Engineer: How does a binder grip a surface rich in acidic side chains and glycine-bearing loops, with only scattered hydrophobic footholds? That is the problem at this site on Immunity protein 21, from Pseudomonadota.

The target sequence is: MNKYAISDWINSSGGPLVVMEEAKAPLWNGSSGNPSDFDLSCQPADYAGRLAVHGADVLVLGDEPLQTAVATSDSQQLIVRWKWADSEADVLTAIEKIDFGAINIIEELTINWINQPLVVFDAADTFDPAQCLRLSTHRGANQVSTFIYQPTSRTSLLVHSIVAV

The starting minibinder, 68 residues long, is: SIPPESYREIARQLLPQAKANLPDSPEVNGQIEFYRKLIASEEPVTDEDVAEVKEIRRQIIIKIKALR

Analyst: It has to fit the surface while making up for the water that buried polar groups lose. Every structure and binding effect we discuss is predicted by computation, not measured. Each variant is compared with the incumbent, the best design so far.

Engineer: What does I61→G do, in the binder's third helix?

Analyst: It is predicted to destabilize the complex severely. Isoleucine rests against the target's S13, G14 and F38, whereas the glycine variant has no reliable pose. Glycine probably costs both that packing and some helix stability.

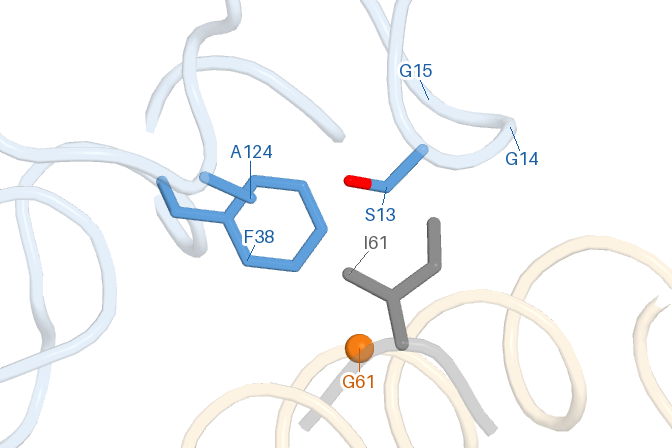
I61→G laid onto the earlier pose near target S13, G14 and F38, with the old side chain gray, the new residue orange and target residues blue. In every panel, a dashed line is a polar contact in that particular model; the text counts only contacts that most of the models share.

Engineer: And I61→L?

Analyst: The modelled interface deteriorates sharply, and the binder cannot be placed with confidence. Leucine matches isoleucine in size but branches farther from the backbone, so shape seems to matter beside the target's G14 and F38.

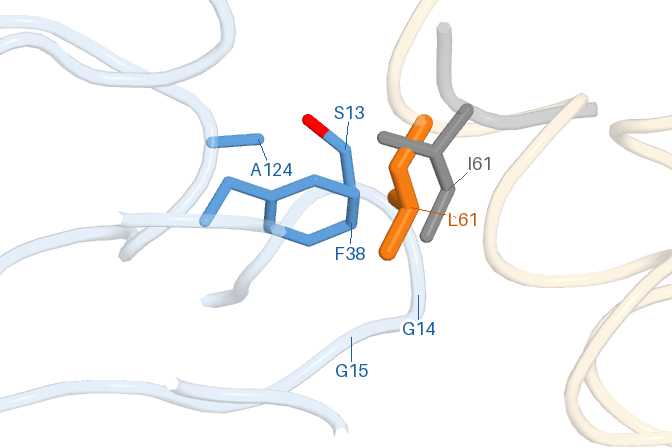
I61→L laid onto the earlier pose, beside target S13, G14 and F38.

Engineer: What about R58→L, a turn earlier in that helix?

Analyst: That variant is less likely to bind, by the model. Arginine lies against the target's F38 and C42 and forms a salt bridge with its D39. Leucine's placement is uncertain, but it cannot supply that charge pairing, which may explain the loss.

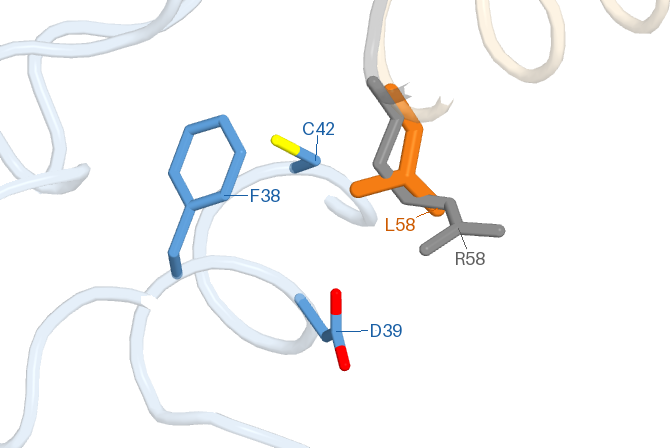
R58→L with target F38, D39 and C42.

Engineer: Suppose the first and third helices change together, with Y7→K/R58→I?

Analyst: The pair is predicted to destabilize the complex, and no dependable pose emerges. It removes the tyrosine that touches and hydrogen-bonds to the target's D63, along with the arginine that pairs with the target's D39. Either loss could contribute.

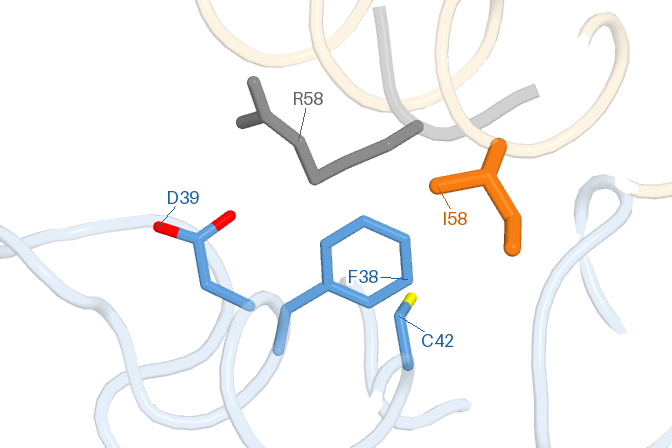
The R58→I swap with target F38, D39 and C42.

Engineer: How does K37→E/I61→V fare, in the second and third helices?

Analyst: The modelled interface improves greatly, and both swaps enter the incumbent. Valine keeps isoleucine's contacts with the target's S13, G14 and F38, while binder R57 gains a hydrogen bond to the backbone of target D63. Position 37 has no steady target contact before or after. Valine may fit better by keeping isoleucine's branching with less bulk, but neither swap is isolated, so they share the credit.

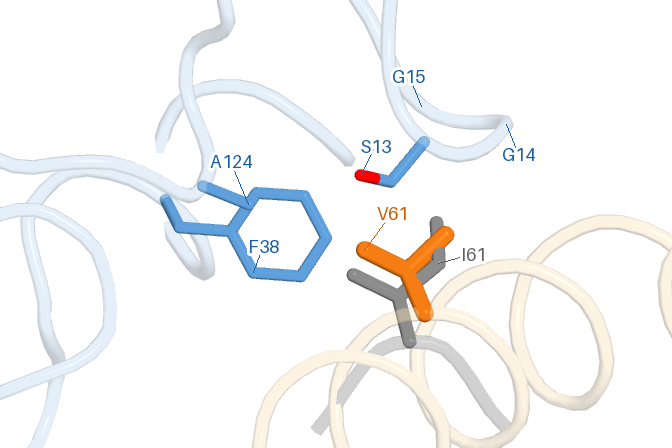
The I61→V swap with target S13, G14 and F38.

Engineer: What happens with K54→Y, in the third helix?

Analyst: By the model, it is far less likely to bind. Lysine only brushes the target from C42 to A45, and with tyrosine the pose becomes unreliable. Such light contacts don't explain so large a loss, though a rigid ring may fit poorly where a flexible cation can.

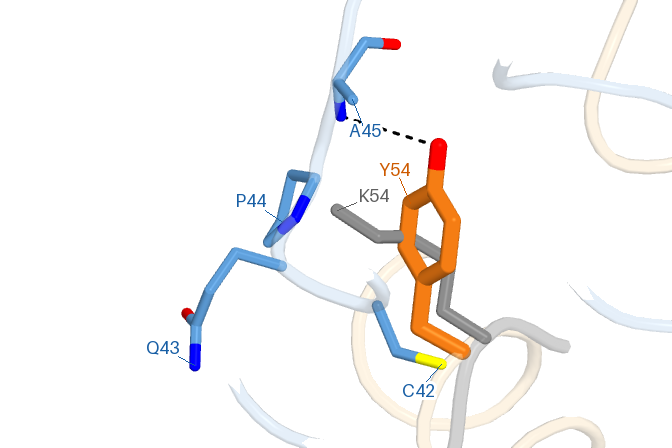
K54→Y with target C42, Q43, P44 and A45.

Engineer: And R57→P, in the same helix?

Analyst: A large destabilization of the complex is predicted. Arginine lies along the target's G14, G15 and D63, hydrogen-bonding to their backbone. Proline cannot donate such bonds and tends to disrupt helices, either of which could explain why no convincing pose remains.

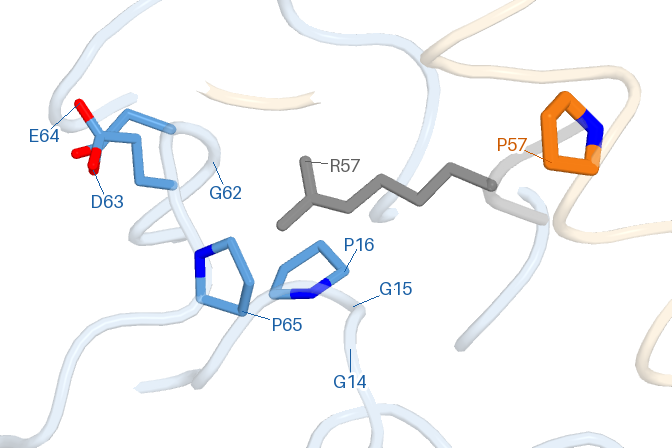
R57→P laid onto the earlier pose, near target G14, G15 and D63.

Engineer: What does I2→L do in the binder's N-terminal loop?

Analyst: The modelled interface deteriorates badly. Isoleucine nestles against the target's A45, D46, Y47 and D63, with a backbone-to-backbone hydrogen bond to A45. Altered branching might disturb that fit, but leucine gives no trustworthy pose to show how.

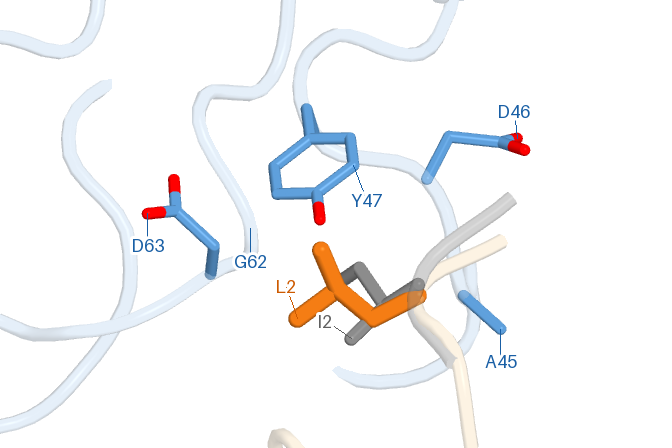
I2→L laid onto the earlier pose, near target A45, D46, Y47 and D63.

Engineer: How about S6→E, in the first helix?

Analyst: It is predicted to stabilize the complex, and it is carried forward. Serine scarcely reaches the target's Y47, while the longer glutamate lies against it and forms a hydrogen bond. That apparently outweighs the like charge of target E64 nearby. Binder K54 and K65 also gain packing on target Q43 and S13, respectively, though binder R57 loses its packing on target G14.

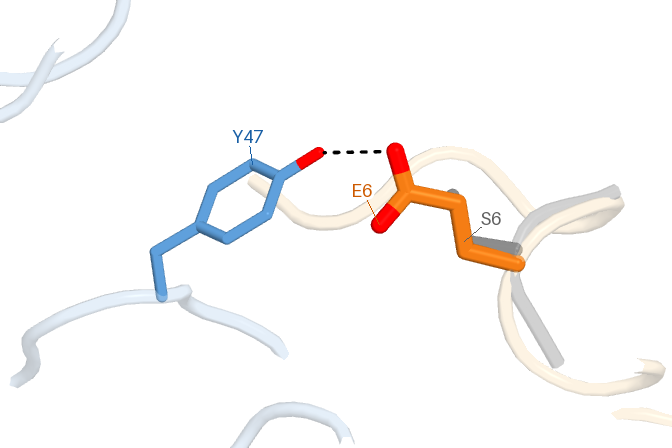
S6→E with target Y47.

Engineer: Back in the third helix, what about K54→R?

Analyst: This variant is more likely to bind, by the model, and becomes the incumbent. Lysine at this stage touches the target's Q43 and bonds to its backbone. Arginine hydrogen-bonds to the backbone of target C42, Q43 and P44, contacts A45 and forms a salt bridge with D63. Its broad, charged tip seems suited to joining backbone carbonyls and an acid.

Elsewhere, binder S1 and Y7 gain hydrogen bonds to target D46 and D63, respectively, while binder R57 loses those to the backbone of target G14, G15 and G62.

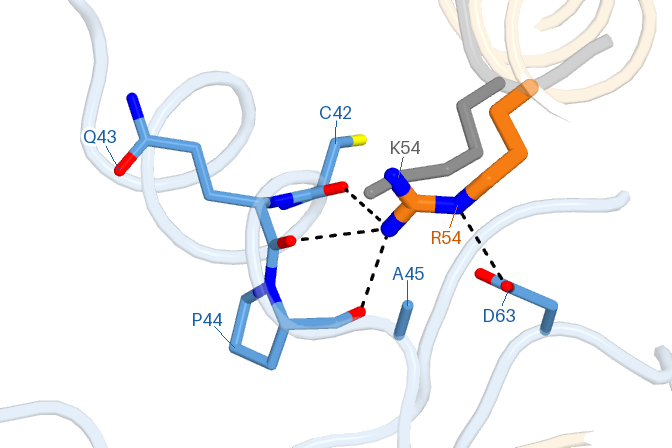
K54→R with target C42, Q43, P44, A45 and D63.

Engineer: What comes of I64→Q/R68→N, near the binder's C terminus?

Analyst: The modelled interface is about as good as before, so the incumbent stays. Isoleucine only grazes the target's S13, whereas glutamine hydrogen-bonds to its backbone, as binder Q17 now does too. Position 68 holds no steady contact either way. The new bonds may merely repay the cost of displacing water.

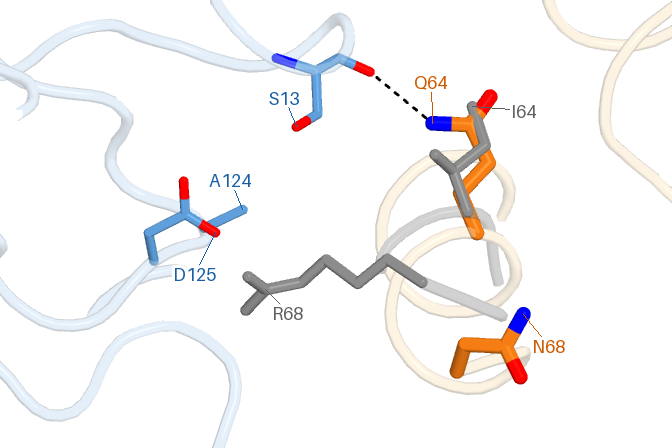
I64→Q/R68→N with target S13, A124 and D125.

Engineer: And Q17→I, in the first helix?

Analyst: The modelled interface improves, and the swap joins the incumbent. Both side chains only skim the target's S13 and G14. Binder R57 gains packing against target P16, while binder V61 loses it against target S13. These contacts don't clearly explain the gain.

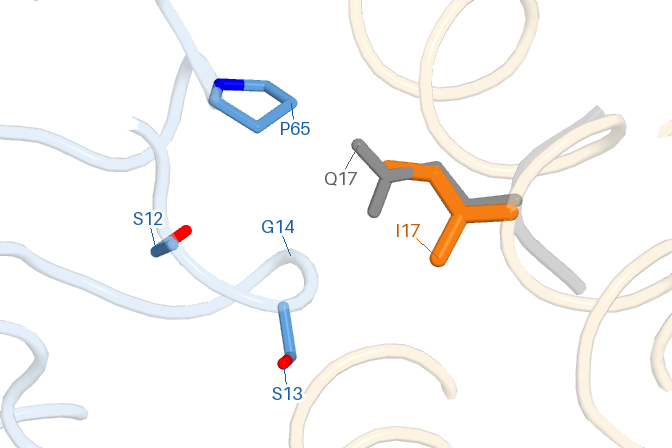
Q17→I with target S12, S13, G14 and P65.

Engineer: What does V61→W do in the third helix?

Analyst: It is predicted to destabilize the complex greatly. Valine touches the target's G14 and F38, and tryptophan adds S13, G15 and a hydrogen bond to D122. However, binder E6 loses its hold on target Y47, and binder Q13 loses its hydrogen bond to target E64. The bulky ring may shift the binder, gaining local contacts at the first helix's expense.

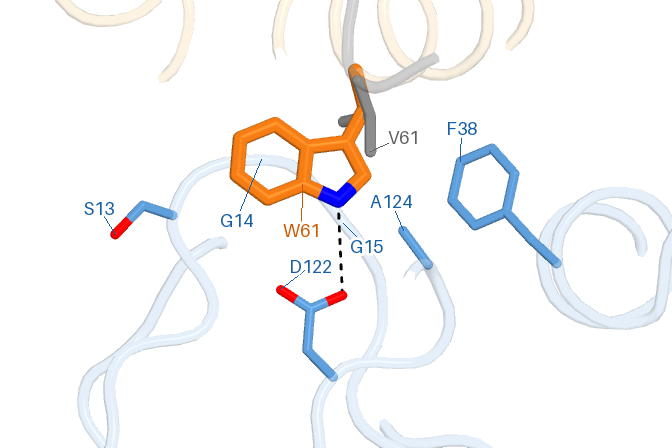
V61→W with target S13, G14, G15, F38 and D122.

Engineer: And next door, I62→V?

Analyst: By the model, it is about equally likely to bind, and it is not kept. Either residue sits against the target's F38, so isoleucine's extra carbon appears dispensable.

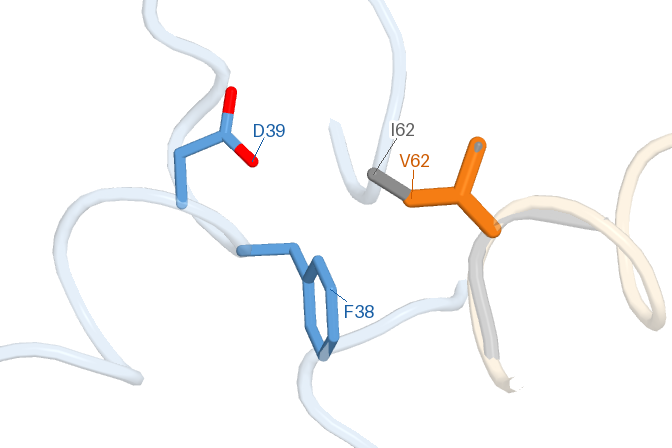
I62→V with target F38 and D39.

Engineer: What about P44→E/R68→Q, both in binder loops?

Analyst: Predicted stability is essentially unchanged, and the incumbent stands. The binder's position 44 has no lasting target contact in either form, and both residues at 68 just brush the target's S13. They are probably too peripheral to matter much.

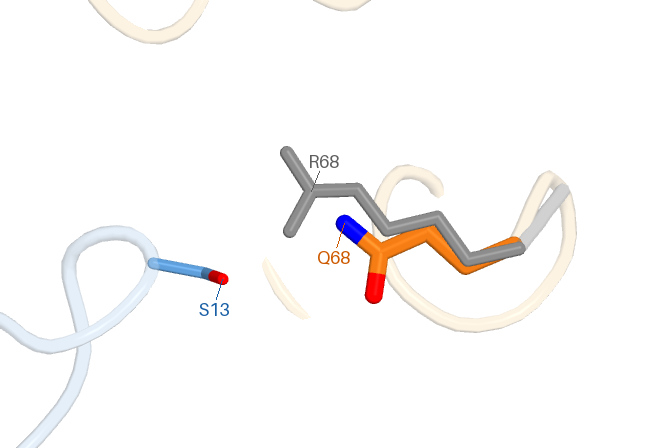
The R68→Q swap with target S13.

Engineer: How does I64→M fare, late in the third helix?

Analyst: The modelled interface holds level, so isoleucine stays. Methionine turns a glancing contact with target S13 into proper packing, and binder V61 regains contact there too. Extra packing at this spot seems to be worth little.

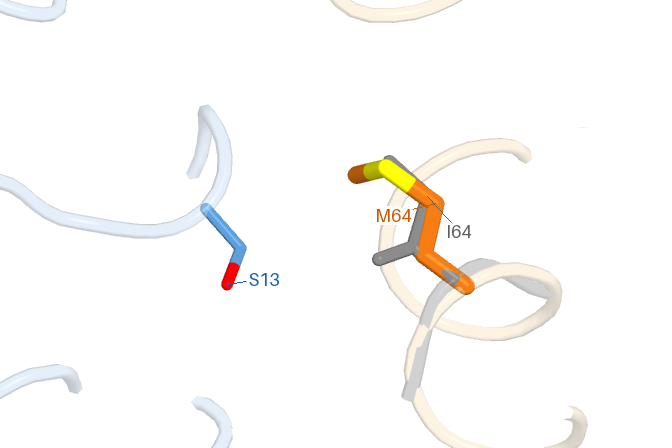
I64→M with target S13.

Engineer: And I2→R/Q13→M, in the N-terminal loop and first helix?

Analyst: Together they are predicted to leave the complex about as stable, and neither is adopted. Arginine keeps contact with the target's D46 and Y47 and gains a salt bridge to E64, but gives up the A45 backbone bond and D63 packing. Methionine loses glutamine's hydrogen bond to target E64, while extending its packing from E64 and P65 to L66. Binder S1 also loses its bonds to target D46 and E107, and binder P3 leaves target Y47. Gains and losses may cancel, but the swaps cannot be judged separately.

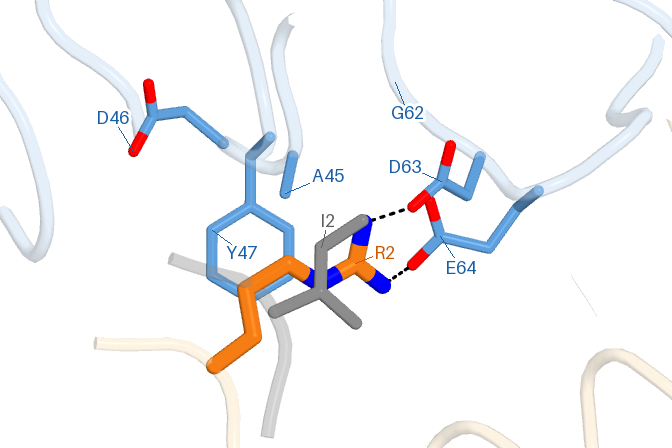
The I2→R swap with target A45, D46, Y47, D63 and E64.

Engineer: Which design ranks highest overall?

Analyst: The one carrying S6→E/Q17→I/K37→E/K54→R/I61→V. By the model, it is far more likely to bind than the start, and its interface is predicted with confidence.

Its sequence is: SIPPEEYREIARQLLPIAKANLPDSPEVNGQIEFYRELIASEEPVTDEDVAEVREIRRQIVIKIKALR

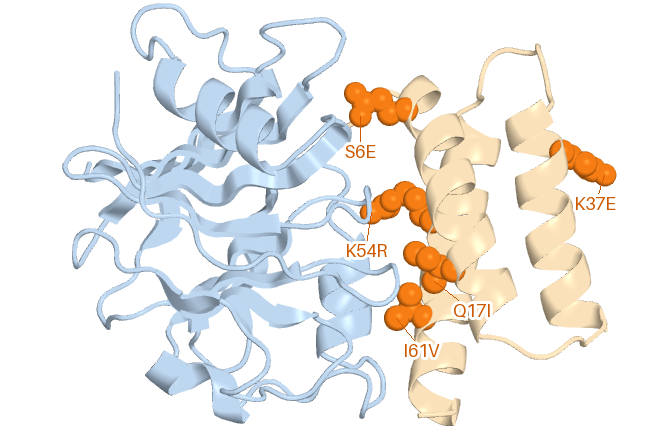
The whole final complex, with the target pale blue, the binder pale orange and side chains that differ from the start as orange spheres.

Engineer: So what does this target want from a binder?

Analyst: The predictions favor a third helix that meets the target's acids with long, positive side chains. Binder R54 and R57 pair with target D63 and also bond to the target's backbone. Binder R58 pairs with target D39, and binder K65 with target D122 and D125. Among these charges, position 61 favors a compact, beta-branched residue such as valine against target G14 and F38, while 62 accepts isoleucine or valine.

Toward the N terminus, the predictions favor isoleucine over leucine at 2, a glutamate at 6 that reaches target Y47, and isoleucine at 17, for unclear reasons. Binder Y7, I10, Q13 and L14 cover the target loop from D63 to P65.

They disfavor glycine, leucine or tryptophan at 61, tyrosine at 54, proline at 57, and trading the charge at 58 for an aliphatic side chain. Added contacts from position 64 to target S13 bring no clear predicted benefit, so fit and charge pairing appear to count for more than simply touching more of the target.